The starting design is a helical minibinder of 93 residues that rests mainly its first two helices against a two-component system response regulator from Bacteroidales.

Target sequence: MTRPGTIVVVDDNKGVLTALQMLLKDRFRKIVLLSSPASLTATIREEKPDVLLLDMNFSTGINTGNEGLFWLREVKKKQPELPVVLFTAYADIDLAVRGIKEGAADFIVKPWENAKLVKTVEDAVASARTGRGKRKTCRMPPQRRECTGERAKR

Starting binder: NEEEERIVEELKSLSSRQFLRLLRAIINQKRSPDEDEEEFEKIIRRMARKREKMSDEQRRRFARSVVRAIRSPKGNARKLLRRFERAFERVAQ

Modelled complex:
């Protein structure tokens, strides 16, 4: 089965990256795993992902989550239509709120349930395609998607 | 505590759209796959719309209740949503 969607994941925990690859590999076309944000901008440009999964807390950085928020802002500045789903710990509701203020599409609390993570990613991919479709097809809506401008939406 | 109040202020300042995204994300993380997503979504949207009409003090009180409910990780999505609804009713009075 061919599922559309390229997903980029940034998390410095190898166990998380491995778990996400195993969980998502059969549901999406391509999963790109980054263990650090160093090549994030270049990877987004090259891979043109439909969703970015971004960890808020990098173990090698500052414990405040400021690195995650910095990269969220950089991504949204260059790719405002790219949905960014944040990974946060339960105790990081502050970071979740701040991420939402900076334009995050959703967040996943660690540890996650697999079905909920897949659903969250699927919804984000669908939202990305609908947003791009709305921008392109508001005057020719053959693909039933979600043009919310004039016509609305579901 | 001071950390909690800072988070409360940040939550209070969210636009209705941002608040909706936050509640949706939190509830969906706790929701069982078997539970009706549309039922929860309808309630969450209603709460976001009603929040638009709250004063700053009402929003602060509501936000405080939301933060405290979220930080209590026990319970399922239905229990959490009921806590949000009760908090809204208390504030609306």
């Amino acid at each position: 089965m061919t599922r559309p969607g390229t997903i980029v994941v940034v998390d410095d925990n190898k166990g998380v990256l491995t778990a996400l690859q195993m969980l998502l590999k059969d549901r999406f076309r391509k999963i790109v795993l980054l263990s650090s944000p160093a090549s994030l901008t270049a990877t987004i440009r090259e891979e043109k992902p439909d969703v970015l999964l971004l960890d808020m807390n990098f173990s090698t950085g500052i414990n405040t989550g400021n690195e995650g928020l910095f990269w969220l802002r950089e991504v949204k500045k260059k790719q405002p239509e790219l949905p960014v789903v944040l990974f946060t710990a339960y105790a990081d509701i502050d970071l979740a709120v701040r991420g939402i203020k900076e334009g995050a599409a959703d967040f996943i609390v660690k540890p996650w349930e697999n079905a909920k993570l897949v659903k969250t990613v699927e919804d984000a991919v669908a939202s990305a395609r609908t947003g791009r479709g709305k921008r392109k097809t508001c005057r020719m809506p053959p693909q039933r998607r979600e043009c919310t401008g004039e016509r609305a939406k579901r | 505590n001071e950390e909690e109040e800072r988070i409360v202020e940040e939550l209070k300042s969210l636009s209705s759209r941002q608040f909706l995204r936050l509640l949706r994300a939190i509830i969906n993380q706790k929701r069982s796959p078997d539970e009706d997503e549309e039922e929860f979504e309808k309630i969450i949207r209603r709460m976001a719309r009603k929040r638009e009409k709250m004063s700053d003090e009402q929003r602060r009180r509501f936000a405080r209740s939301v933060v405290r409910a979220i930080r209590s990780p026990k319970g399922n999505a239905r229990k959490l949503l009921r806590r949000f609804e009760r908090a809204f009713e208390r504030v609306a009075q």

The binder's Leu22 sits in a hydrophobic patch formed by the target's Ile93, Ala96, Val97, Ile100 and Phe107. Around it, polar contacts reach the target's Asp94, Lys101 and Lys116. All structures and effects on binding described here are computed rather than measured. Each variant is built on, and compared with, the best design so far, called the template.

## Variant 1: E10S, L11K

In the binder's first helix, Glu10 forms a salt bridge with the target's Lys101 but lies near the like-charged Asp94, while Leu11 grazes the target's Val97. The substitutions are predicted to diminish binding sharply. No reliable pose emerges, so the reason is uncertain, but removing an acid and adding a lysine may suit the positive surface around Lys101 poorly.

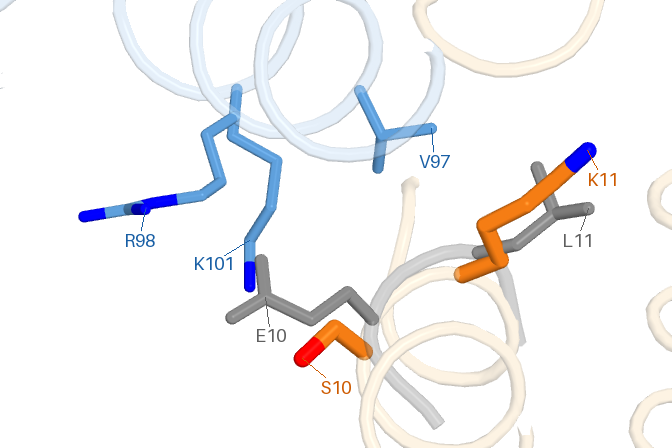
E10S and L11K overlaid on the template's pose, with old side chains gray, new ones orange, and the target's Val97, Arg98 and Lys101 blue. Here and below, any dashes link polar atoms that lie close in one sampled model; some don't hold up in repeat predictions, and the text doesn't count them.

## Variant 2: Q18I, K30F

The binder's Gln18 touches the target's Ile100 and hydrogen-bonds to the Lys101 backbone; its Lys30 makes a backbone hydrogen bond to the target's Lys116. This variant ranks far worse and cannot be placed with confidence. Isoleucine has no side-chain hydrogen bond to offer, a plausible cost, though K30F may also contribute.

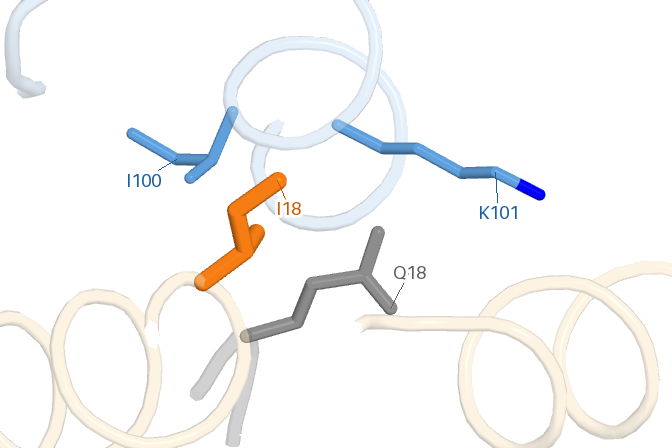
Q18I beside the target's Ile100 and Lys101.

## Variant 3: L11H, L14A

Binder Leu11 only brushes the target's Val97, whereas Leu14, in the following loop, rests against both Val97 and Lys101. The modelled interface deteriorates severely, leaving no dependable pose. Replacing both leucines probably strips hydrophobic cover from Val97.

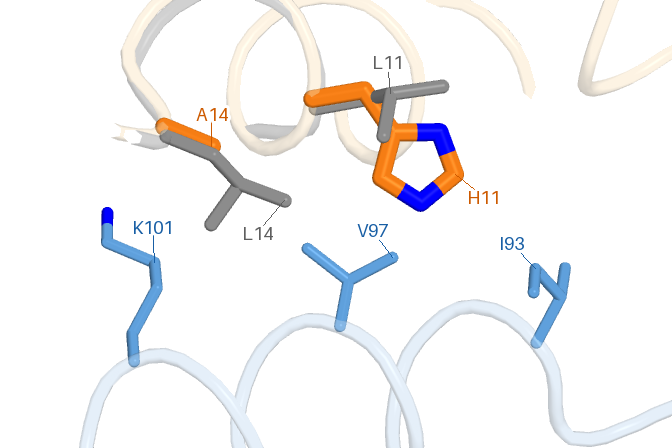
L11H and L14A overlaid on the template's pose, near the target's Ile93, Val97 and Lys101.

## Variant 4: L22W, R31Y

The binder's Leu22 occupies the central patch, and its Arg31 backbone bonds to the target's Lys116. The pair ranks worse. Tyr31 preserves that bond, but Trp22 loses the target's Ile93 and Phe107, and binder Ile7 also leaves Ile93. Tryptophan may be too bulky to settle here.

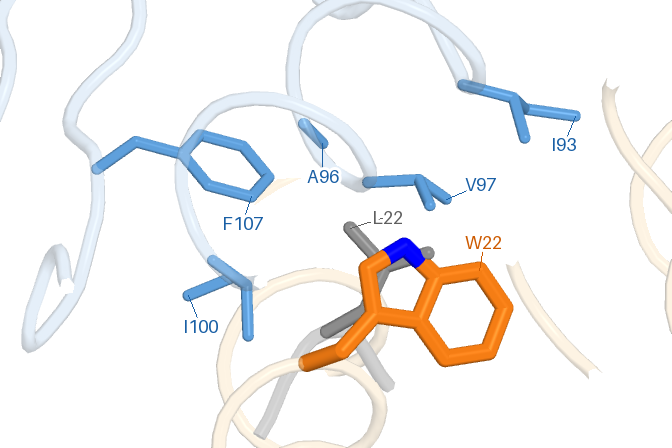
L22W among the target's Ile93, Ala96, Val97, Ile100 and Phe107.

## Variant 5: S13D, L14Y

Binder Ser13 hydrogen-bonds to the target's Lys101, and neighboring Leu14 covers Val97 and Lys101. Predicted binding diminishes. Tyr14 adds contact with the target's Ile100 and a hydrogen bond to the Val97 backbone, yet Asp13 hardly reaches Lys101. Losing the serine's bond may outweigh these gains: a nearby opposite charge does not guarantee a salt bridge.

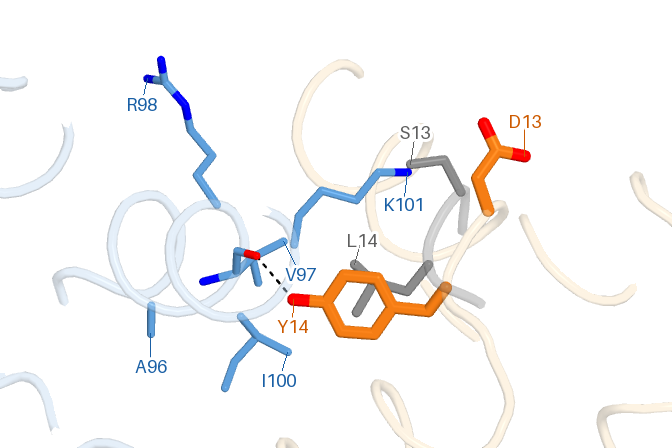
S13D and L14Y near the target's Val97, Ile100 and Lys101.

## Variant 6: I7T, V8A, N28R

On the binder, Ile7 lies against the target's Ile93 and Asp94, Val8 makes no lasting contact, and Asn28 skims the target's Lys116. The modelled interface improves, and this variant becomes the template.

Thr7 hydrogen-bonds to Asp94 and touches the target's Val97. Arg28 forms a salt bridge with the target's Asp106 and a backbone hydrogen bond to Lys116. Giving both acids a polar partner probably helps, although no single substitution can take the credit.

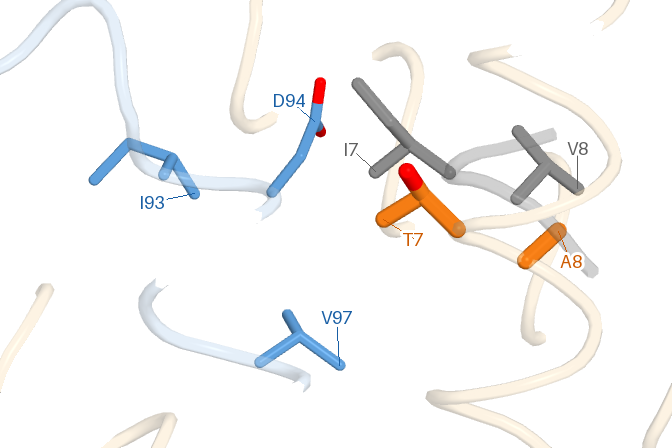
I7T and V8A with the target's Ile93, Asp94 and Val97.

## Variant 7: R6L, E10Q, R28Q

Binder Arg6 sits near the target's like-charged Arg98, while binder Glu10 and Arg28 pair with Lys101 and Asp106 respectively. Neutralizing all three is predicted to diminish binding greatly. Leu6 makes no stable contact, Gln10 still touches Arg98, and both salt bridges vanish. Their loss likely costs more than any relief from repulsion.

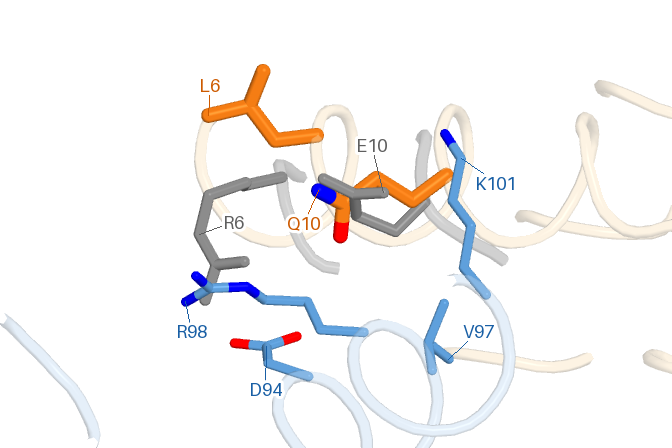
R6L and E10Q near the target's Asp94, Arg98 and Lys101.

## Variant 8: R21W, R28G

The binder's Arg21 leans on the target's Ile100 and Ala105, and its Arg28 holds Asp106 and Lys116. The result ranks far worse. Trp21 gains contacts with the target's Asp106 and Phe107 and bonds to the Ala105 backbone, but Gly28 loses both the salt bridge and the hydrogen bond. That loss may dominate, and glycine also tends to destabilize helices.

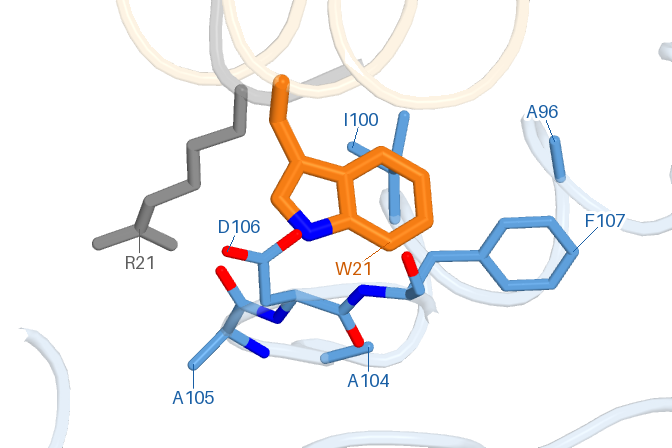
R21W against the target's Ile100, Ala105, Asp106 and Phe107.

## Variant 9: A25L, R71K

In the template, binder Ala25 meets the target's Phe107, and binder Arg71 forms a salt bridge with Asp94. Here the modelled interface deteriorates. Leu25 extends to the target's Ile100 and Asp106, Lys71 touches Ile93 without the bridge, and binder Gln18 loses its bond to the Lys101 backbone. The larger leucine may nudge the helix, or the missing bridge may be responsible.

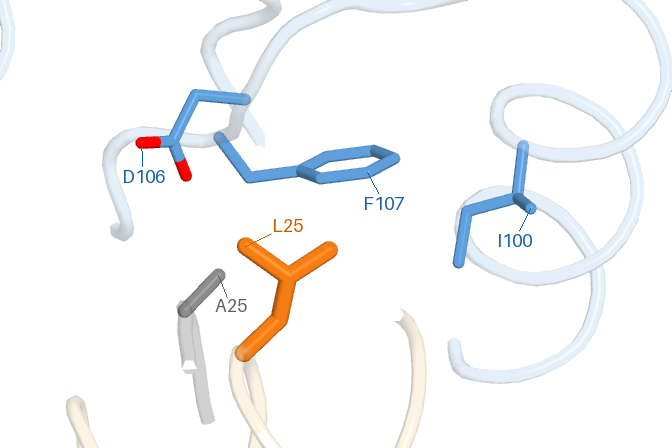
A25L beside the target's Ile100, Asp106 and Phe107.

## Variant 10: Q18Y, R21Y

Binder Gln18 bonds to the target's backbone at Ile100 and Lys101, while binder Arg21 contacts Ile100 and Ala105. With two tyrosines, the design ranks far worse, and its placement is uncertain. As in variant 2, losing glutamine's hydrogen bonding is a possible cause, though neither variant isolates it.

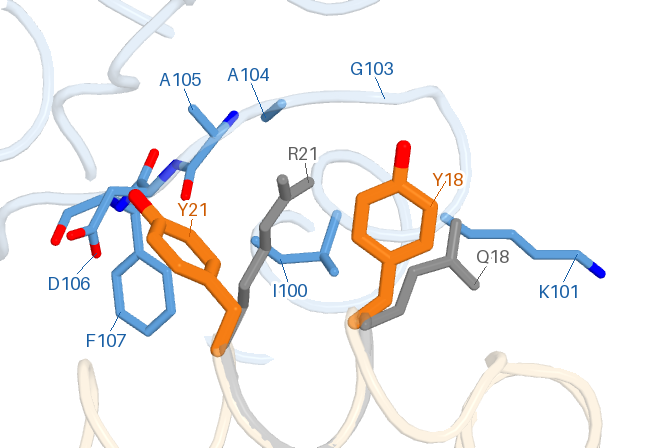
Q18Y and R21Y overlaid on the template's pose, near the target's Ile100, Lys101 and Ala105.

## Variant 11: R21Y, A25L, R28E

Along the binder's second helix, Arg21, Ala25 and Arg28 meet target residues including Ala105, Phe107 and Asp106 respectively. Predicted binding diminishes steeply. The pose shifts, leaving Tyr21 just brushing Phe107 and Leu25 and Glu28 without lasting contacts. Repulsion between Glu28 and Asp106 could help displace the helix.

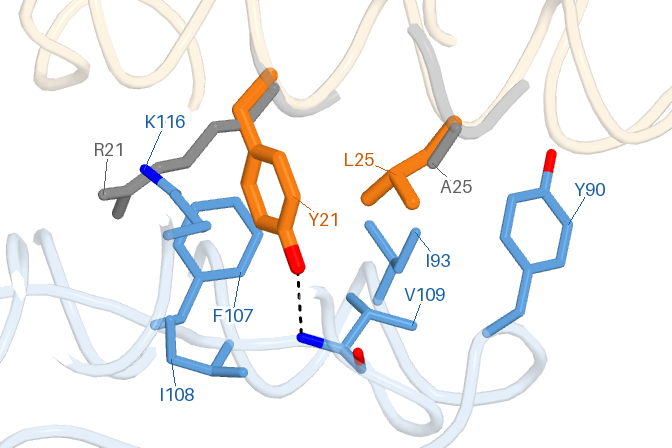
R21Y and A25L, with the template overlaid on the new pose, near the target's Phe107, Val109 and Lys116.

## Variant 12: L20Y, L22F

Binder Leu20 has no persistent target contact, while Leu22 now touches the target's Val97, Ile100 and Phe107. These substitutions are predicted to boost binding and are carried forward in a new template.

Tyr20 stays off the interface, and Phe22 spans the target's Ile93, Ala96, Val97 and Phe107. The binder's Arg24 and Arg28 gain salt bridges to the target's Asp106 and Asp123 respectively. Phenylalanine seems to fit the patch where the larger tryptophan does not, although an indirect effect of Tyr20 remains possible.

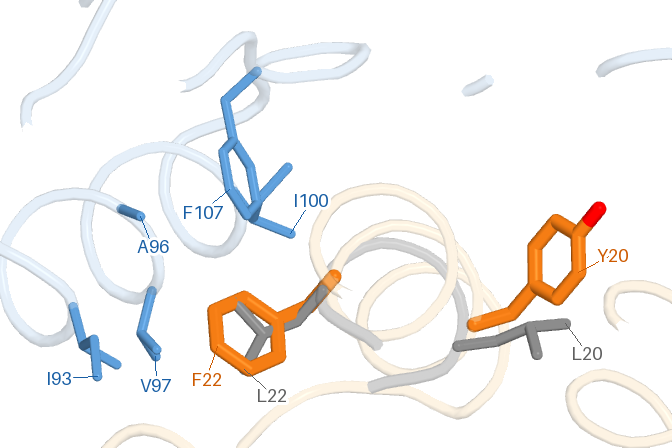
L20Y and L22F with the target's Ile93, Ala96, Val97, Ile100 and Phe107.

## Variant 13: S13D, L14F

The binder's Ser13 bonds to the target's Lys101, and its Leu14 now covers Val97, Ile100 and Lys101. The variant ranks worse. Phe14 keeps the same partners, but Lys101 loses its bonds to binder positions 10, 13 and 18. The echo of variant 5 casts suspicion on Asp13, though both variants also make position 14 aromatic.

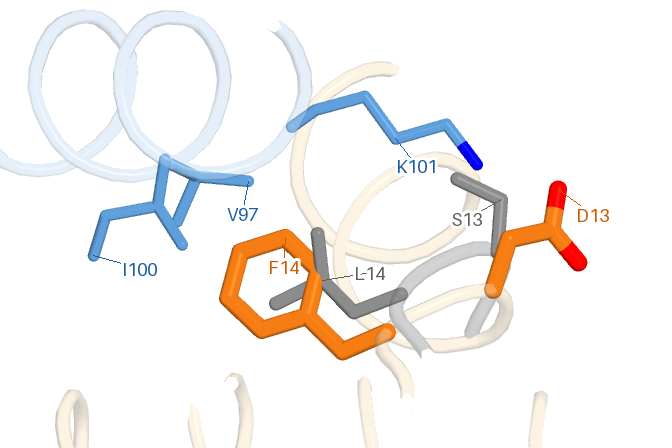
S13D and L14F beside the target's Val97, Ile100 and Lys101.

## Variant 14: E52G, K74R

Neither Glu52, in the binder's third helix, nor Lys74, in a loop, consistently touches the target. Predicted binding is essentially unchanged, and the template is kept. The new residues also stay off the interface, which probably explains the neutral result.

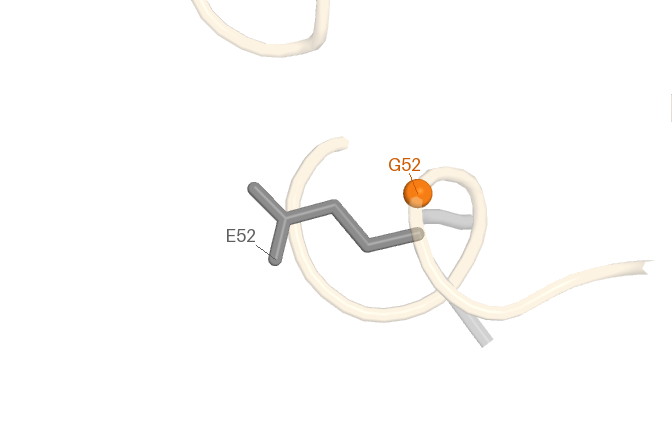
E52G, with no target residue close enough to be drawn.

## Variant 15: L14I, I26M

Binder Leu14 lies across the target's Val97, Ile100 and Lys101, and binder Ile26 adjoins Phe107. The modelled interface deteriorates greatly. Met26 retains Phe107, but Ile14 keeps only Lys101. Isoleucine branches closer to the backbone than leucine and may fail to reach the hydrophobic surface, though a cost from Met26 cannot be excluded.

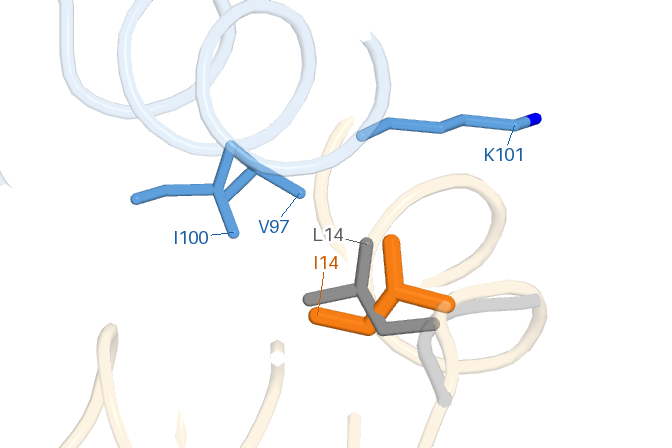
L14I near the target's Val97, Ile100 and Lys101.

## The final design and what the target favors

The best design is variant 12, which carries I7T, V8A, L20Y, L22F and N28R. It ranks far better than the start, with a confidently predicted interface.

Final binder: NEEEERTAEELKSLSSRQFYRFLRAIIRQKRSPDEDEEEFEKIIRRMARKREKMSDEQRRRFARSVVRAIRSPKGNARKLLRRFERAFERVAQ

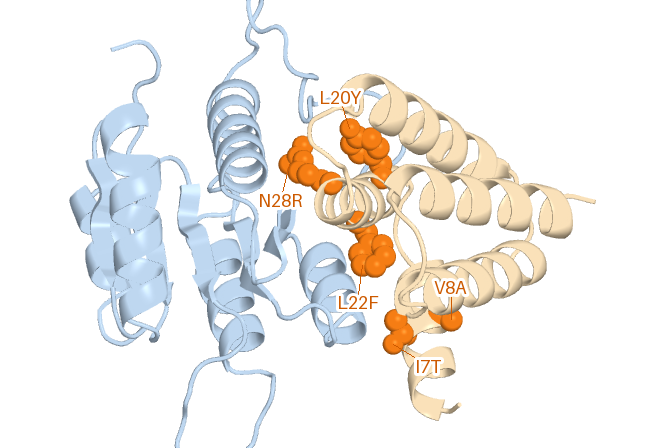
The final complex, with the target pale blue, the binder pale orange, and side chains that differ from the start as orange spheres.

The predictions favor a closely fitted hydrophobic center. Binder position 22 suits phenylalanine, position 14 suits leucine over the target's Val97 and Ile100, and the binder's small Ala25 and its Ile26 rest against Phe107.

Around that center, they favor matched polar partners. The binder's Arg24 and Arg28 engage the target's Asp106, with Arg28 also reaching Lys116, Thr120 and Asp123. Its Glu10, Ser13 and Gln18 hold the side chain and backbone of the target's Lys101, while its Thr7 sits against Asp94.

Designs fare worse in the models when they remove Arg28, disturb the partners of Lys101, reshape Leu14, or include Trp22 or Leu25. Because the substitutions come in groups, these preferences are inferences, but extra contacts from larger side chains repeatedly fail to make up for lost salt bridges and hydrogen bonds.